Interviewer: The target is the sulfur carrier protein ThiS from Rheinheimera: MSEKIDIYLNGDRLQVAVGIDLQQLQQQFAADQQVAIALNTEIMPRRCWPERVLQARDQVLIFNLVAGG

The starting nanobody, numbered sequentially along its chain, is: EVQLVESGGGLVQPGGSLRLSCTTSTSILRFISIGWYRQAPGKQRELVASIDIFDNTNYADSMKGRFTISRDNARNTVFLEMNNLTTEDTAVYYCNAAQNFVGKPIKQYWGQGTQVTVSS

In silico complex, binder last:
């Protein structure tokens, strides 16, 4: 069985696999959308998403970019 | 509960300047955009300026070159510097913040407004 951790996505508690990074999370929840991501109050540039592995209790905000985003 | 508090309004002579502030009760980084609208008597509320989380700014055409929006994330505050004011700038100025999270309805928050009056 895969080990799991709890994070928060847009204020909702979410269980994810240990070792998941921001790019994988974005692909799961917003694959066809232009988005911005903040992790623990830090805006995360797209180039950093594959490098940032999530930890238990991380606060993730994924913003939908409105037109021209 | 999110609260937006405006300040800096008042009476100013034509050609004068004012600096408006909007302070948010939560981290300003929770908003995809934050900015200023205004409404003069008998007119519709109109966009003045906005700034997004990447610091991209948007100005209504009539405000370009006279108004500057900026953001201080550490103080959860957005500023509007207004220069070369005319009587046509007289209005109530409102702070607006938009929250657009993936998978959730768009939410907008409004302040109560601050009066700007340009008169000799």

Designer: All structures and binding effects here are computed predictions, not measurements.

Interviewer: Consider F101R with V102N in the binder's CDR3. Does the pair raise, lower or preserve predicted binding?

Designer: It lowers it sharply. In the starting design, our reference, Phe101 rests against the target's Asn10, Leu61 and Phe63, while Val102 pairs its backbone with target Ile62 and touches Ala30, Ile62 and Asn64. The mutant has no reliable pose, perhaps because polar side chains suit this largely greasy patch poorly.

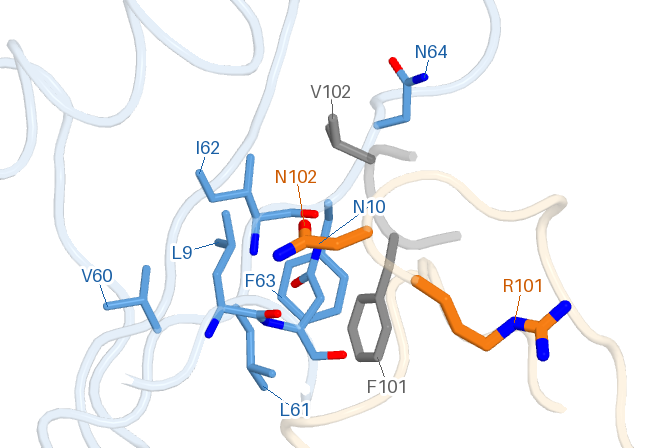
F101R and V102N, laid onto the reference pose near target Asn10, Leu61, Ile62 and Phe63, with old side chains gray, new ones orange and target residues blue. Here and below, any dashes link polar atoms that lie close in one sampled model; the text follows the consensus of the predictions, so the two can differ.

Interviewer: Do N100D and F101Y reduce the binder's predicted hold?

Designer: No, it is about the same, and the reference stays. Like Asn100, Asp100 pairs backbone to backbone with target Asn64. Tyr101 keeps the old ring's contacts and adds a backbone hydrogen bond to Asn64, while binder Arg30 reaches target Leu61. However, binder Lys104 loses its bond to the target's Asn10 backbone.

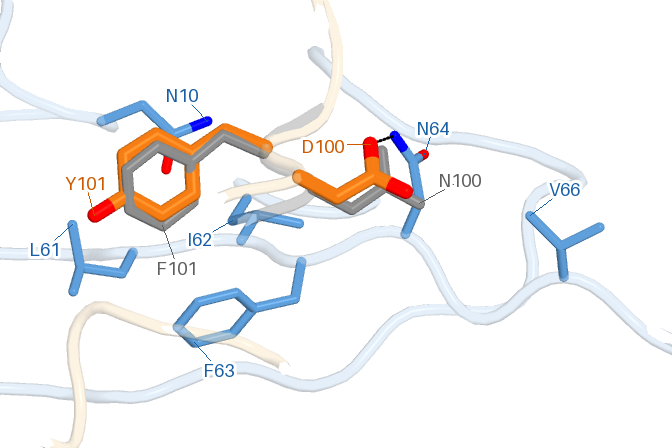
N100D and F101Y beside target Asn10, Leu61, Phe63 and Asn64.

Interviewer: Verdict on N100V with V102T?

Designer: Strongly detrimental in the prediction, with no trustworthy pose. Both original residues hydrogen-bond to the backbone of the target strand carrying Ile62 and Asn64. Threonine has valine's shape but swaps a methyl for a hydroxyl, which may be costly to bury. Valine at 100 could also be responsible.

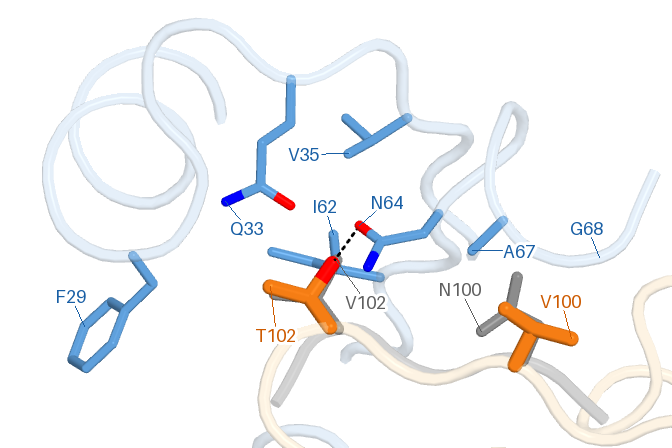
N100V and V102T near target Val35, Ile62 and Asn64.

Interviewer: Consider N100G with V102I. Does predicted binding rise, fall or hold?

Designer: It falls steeply, and the binder cannot be placed with confidence. Isoleucine is still hydrophobic, but its extra carbon may not fit between target Ala30 and Ile62. Alternatively, glycine may loosen the loop where it pairs with target Asn64.

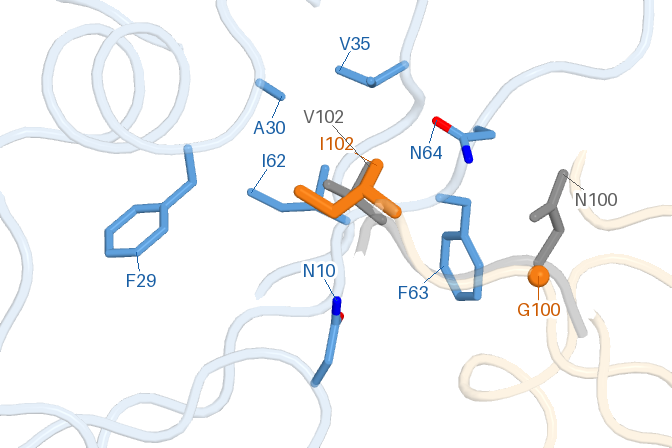
N100G and V102I near target Ala30, Ile62 and Asn64.

Interviewer: Do F31Q, in CDR1, and F101L weaken the modelled grip?

Designer: No, it is essentially unaffected, so we keep the reference. Gln31 only grazes target Phe63, as Phe31 does. Leu101 covers the same target residues as phenylalanine, Asn10, Leu61 and Phe63, which suggests that hydrophobic bulk can serve there without a ring. Binder Lys104 again loses its bond to Asn10.

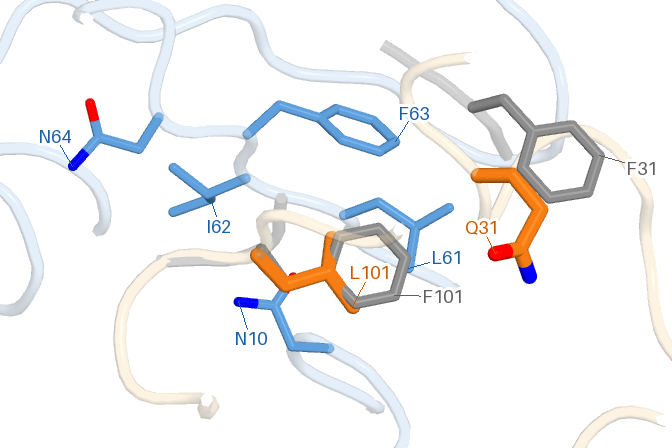
F31Q and F101L, with target Asn10, Leu61 and Phe63.

Interviewer: What is the verdict on F101Y with K104N?

Designer: Detrimental to predicted binding, and the pose is uncertain. Lys104 forms a salt bridge with target Asp12 and a hydrogen bond to the Asn10 backbone. Short, neutral asparagine cannot make that bridge. Since Tyr101 is tolerated alongside N100D, losing the lysine is the likelier cause.

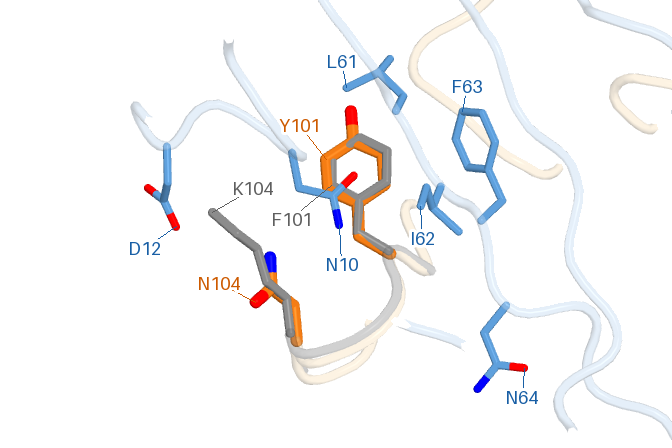
F101Y and K104N near target Asn10, Asp12 and Phe63.

Interviewer: Consider I32A in CDR1 and F54Y in CDR2. What happens to predicted binding?

Designer: It rises, and this design becomes the reference. Phe54 touches target Ala36 and Leu65. Tyr54 keeps those, adds Ile43 and Met44, and hydrogen-bonds to the backbone of Ile37 and Met44, plausibly through its hydroxyl. Ala32 gives up isoleucine's contact with target Phe63. The pose shifts, bringing binder Phe31 onto target Ala38, Thr41 and Ile43, while CDR3 loses some contact with Asn64. Either mutation, or both, could drive the gain.

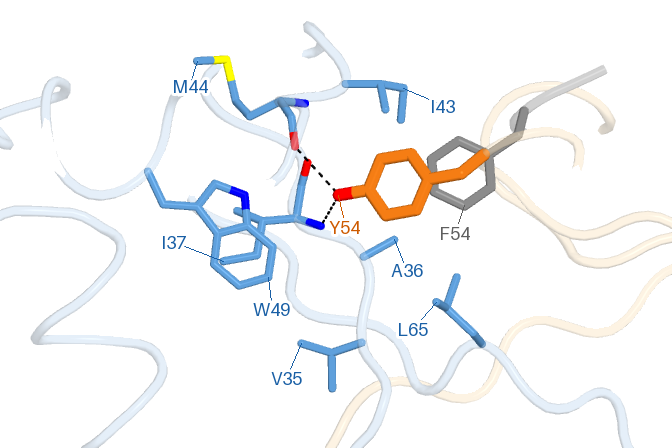
F54Y among target Ala36, Ile37, Ile43, Met44 and Leu65.

Interviewer: Are F31V and Y54S expected to loosen the hold?

Designer: Yes, greatly, leaving no dependable pose. Phe31 now spreads over target Ala38, Thr41, Ile43 and Phe63, more than valine is likely to cover. Serine keeps a hydroxyl at 54, but lacks the ring that meets target Ile43 and Leu65, and probably the reach for tyrosine's hydrogen bonds.

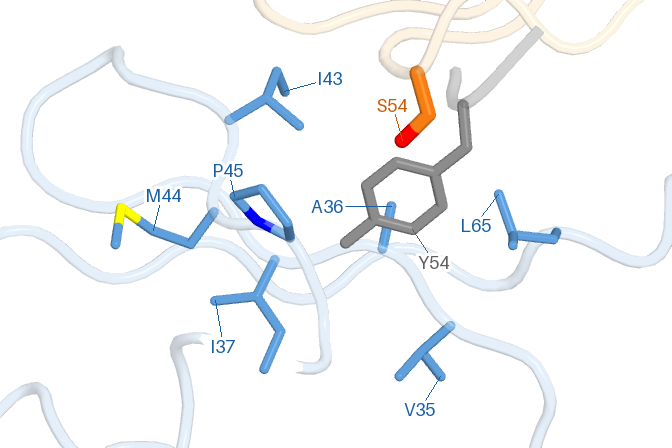
Y54S near target Ile37, Ile43, Met44 and Leu65.

Interviewer: Your verdict on Y54F with I106T, in CDR3?

Designer: Strongly detrimental, as modelled. Phe54 still lies on target Ala36, Ile43 and Leu65, but loses the Met44 contact and the hydrogen bonds to Ile37 and Met44. Binder Asp52 also leaves target Leu65. Ile106 only brushes target Gly68 and Thr106 makes no lasting contact, so the missing hydroxyl is the more plausible explanation, though it is not isolated.

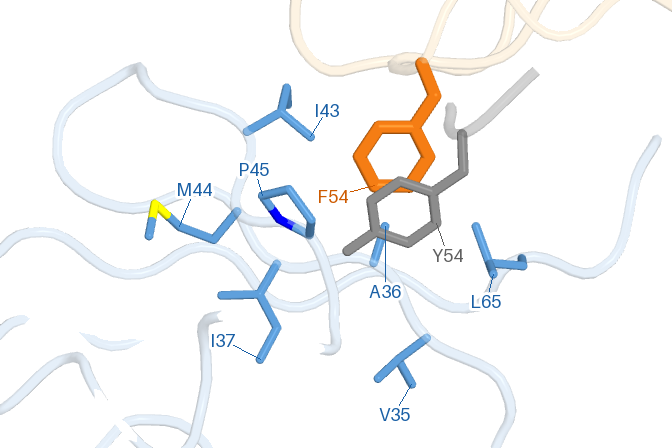
Y54F beside target Ala36, Ile37, Ile43 and Met44.

Interviewer: Consider I53A with V102R. Is predicted binding raised, lowered or preserved?

Designer: Lowered a great deal, with no credible pose. Ile53, in CDR2, sits against target Ala36, Ile43 and Phe63, and alanine offers less surface to that hydrophobic patch. Arginine puts a long, charged chain where compact Val102 meets target Ala30 and Ile62. Either could hurt.

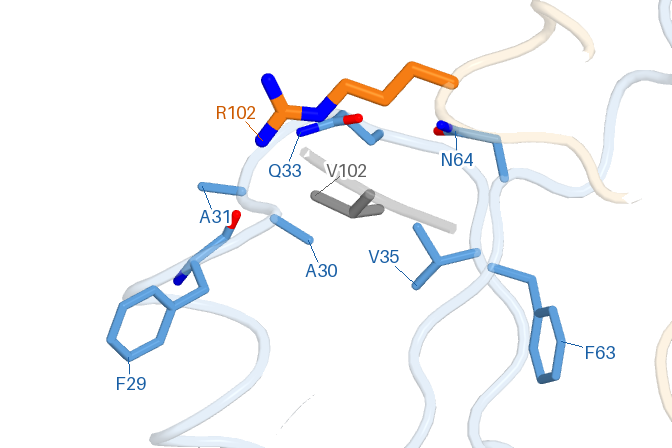
V102R laid onto the reference pose near target Phe29, Ala30 and Val35.

Interviewer: Do I53F and Y54R reduce the computed hold?

Designer: Yes, it is reduced. Phe53 keeps isoleucine's contacts and adds target Leu65, but Arg54 finds no stable partner, so all of tyrosine's packing and hydrogen bonds go. Binder Asp52 loses Leu65 too. New contacts from binder Phe31, Asn100 and Val102 apparently cannot compensate.

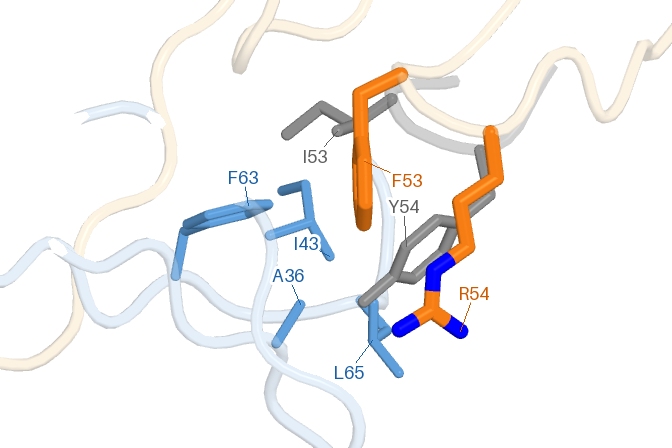
I53F and Y54R, with the old binder laid onto the new pose, near target Ala36, Ile43, Phe63 and Leu65.

Interviewer: Verdict on Y54V with V102Q?

Designer: Very detrimental in the prediction, and no pose is convincing. Valine has no hydroxyl to offer the backbone of target Ile37 and Met44, while glutamine brings a longer, polar chain to Val102's place by target Ala30 and Ile62. The damage cannot be divided between them.

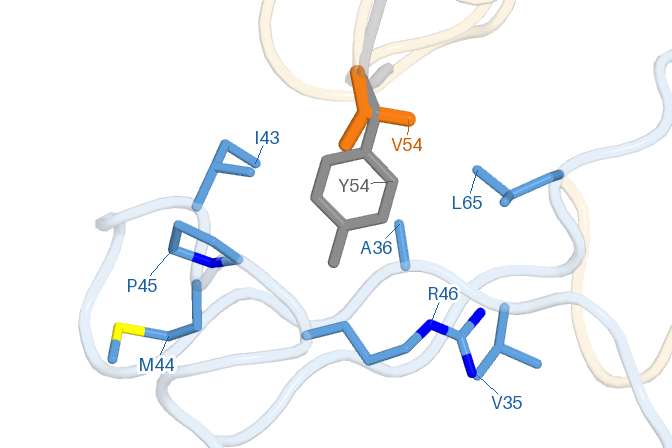
Y54V laid onto the reference pose near target Ala36, Ile43, Met44 and Leu65.

Interviewer: Consider D52E with N100F. Do they raise, lower or preserve predicted binding?

Designer: They preserve it, and neither is carried forward. Glu52 touches target Leu65 just as aspartate does. Phe100 retains the backbone pairing with target Asn64 and adds contact with Ala67. With such different side chains accepted, position 100 seems to work mainly through its backbone.

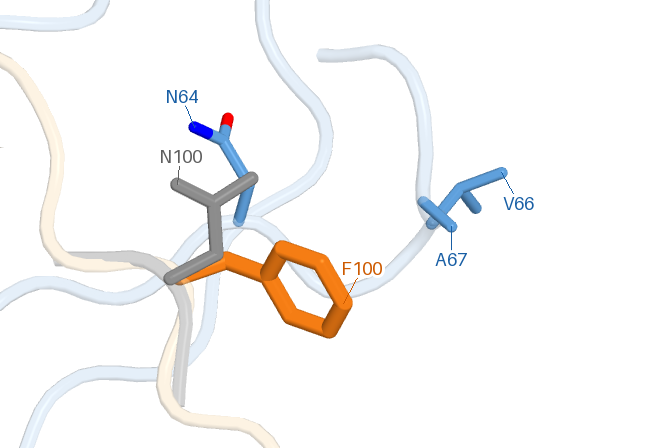
N100F beside target Asn64, Val66 and Ala67.

Interviewer: Do I53L and Y54F weaken the predicted hold?

Designer: Yes, it weakens. Leu53 keeps target Phe63 but lets go of Ala36 and Ile43. Phe54 retains only target Ala36 and Leu65, with no hydrogen bonds, and binder Asp52 comes off Leu65. Both mutations are chemically conservative, yet together they pull CDR2 out of contact with Ile43.

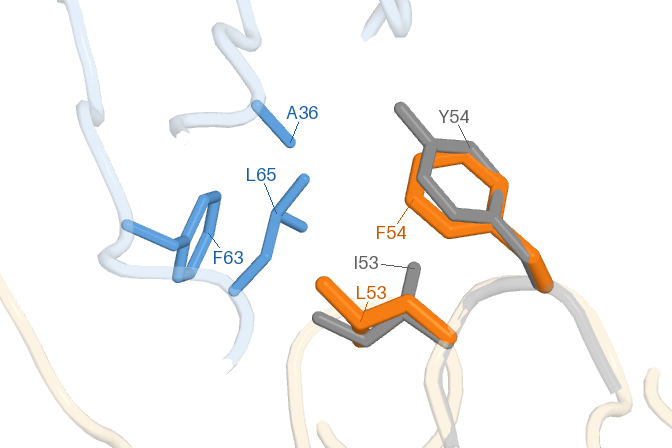
I53L and Y54F, with the old binder laid onto the new pose, near target Ala36, Phe63 and Leu65.

Interviewer: And the verdict on I53P with I106A?

Designer: Beneficial, by the prediction, so both enter the reference. Pro53 keeps target Ile43 and Phe63 and trades Ala36 for Leu65. Binder Phe31 gains target Leu61, and binder Ala98 gains Ala67. Ala106 has no steady contact, but isoleucine has little to lose there. Proline may stiffen CDR2 in a useful shape, though its share of the gain is unknown.

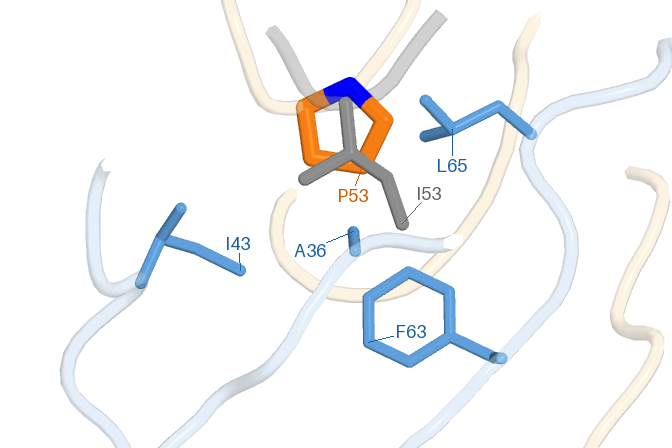
I53P among target Ala36, Ile43, Phe63 and Leu65.

Interviewer: Consider S33Y, in CDR1, with P53F. Which way does predicted binding go?

Designer: Far down. Ser33 hydrogen-bonds to the backbone of target Leu65 and touches Ala67, whereas Tyr33 only skims both. Phe53 exchanges target Ile43 for Ala36. Binder Phe31 loses target Leu61, and framework Tyr37 loses the target's tail, Gly68 and Gly69. The added rings may be too bulky for the binder to seat closely.

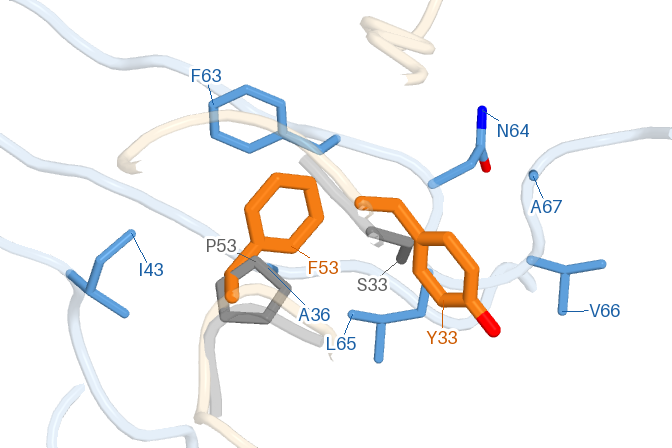
S33Y and P53F near target Ala36, Ile43, Phe63, Leu65 and Ala67.

Interviewer: Do S33I and N100R reduce the modelled hold?

Designer: No, it becomes firmer, and this is the new reference. Ile33 gives up serine's hydrogen bond but lies along target Leu65, Val66 and Ala67, a nonpolar stretch that should suit it. Arg100 keeps the backbone pairing and packing with target Asn64, though another hydrogen bond there goes, as does binder Pro53's contact with Leu65. The contacts point toward Ile33, without separating the two mutations.

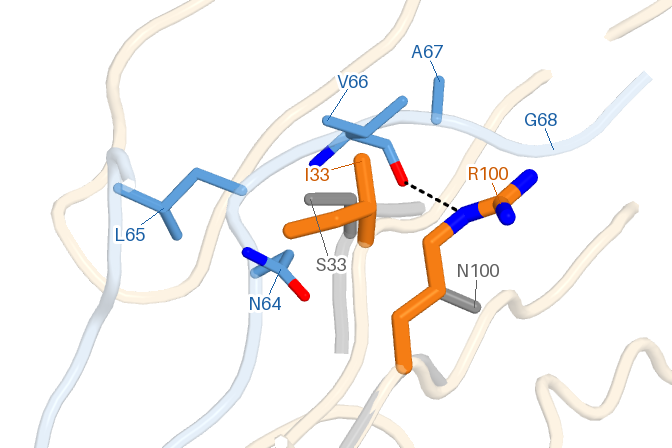
S33I and N100R along target Asn64, Leu65, Val66 and Ala67.

Interviewer: Verdict on S50R with Y54V, both in CDR2?

Designer: Strongly detrimental to predicted binding. Val54 retains only target Leu65 from tyrosine's whole network. Arg50 just brushes target Val66, much as serine brushes Ala67. Binder Asp52 gains a hydrogen bond and packing at Val66, but Ile33 loses target Ala67 and Tyr37 loses its hydrogen bond to Gly68 and its packing on Gly69.

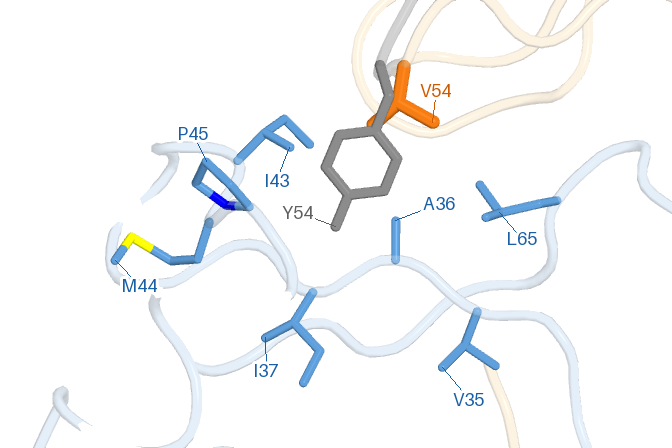
Y54V near target Ala36, Ile37, Ile43, Met44 and Leu65.

Interviewer: Which design is best overall?

Designer: The one carrying I32A, S33I, I53P, F54Y, N100R and I106A. It is predicted to bind far better than the start, with a confidently modelled interface. Its sequence is: EVQLVESGGGLVQPGGSLRLSCTTSTSILRFAIIGWYRQAPGKQRELVASIDPYDNTNYADSMKGRFTISRDNARNTVFLEMNNLTTEDTAVYYCNAAQRFVGKPAKQYWGQGTQVTVSS

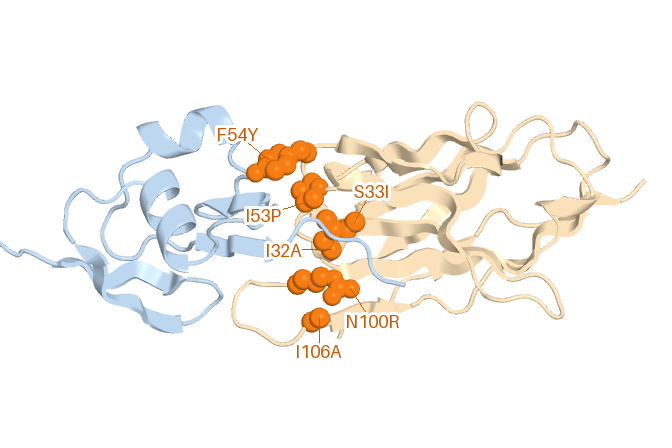
The final complex, with the target pale blue, the binder pale orange and side chains that differ from the start as orange spheres.

Interviewer: What does this target want from a binder?

Designer: The predictions favor hydrophobic coverage anchored by hydrogen bonds to the target's backbone. On the binder, that means tyrosine at 54, bonding to target Ile37 and Met44, with Pro53 and Phe31 over target Ile43 and Phe63, and Ile33 along Leu65 to Ala67. Binder Tyr37, Gln108 and Trp110 hold the target's glycine tail.

In CDR3, they favor compact valine at 102, paired with target Ile62, a sizeable hydrophobic or aromatic side chain at 101, and lysine at 104 for target Asp12. Position 100 accepts varied side chains that keep the backbone pairing with target Asn64.

They argue against replacing binder Val102 or Tyr54, removing the charge at 104, or placing aromatic rings at 33 and 53. Because the mutations come in pairs, each of these preferences is an inference.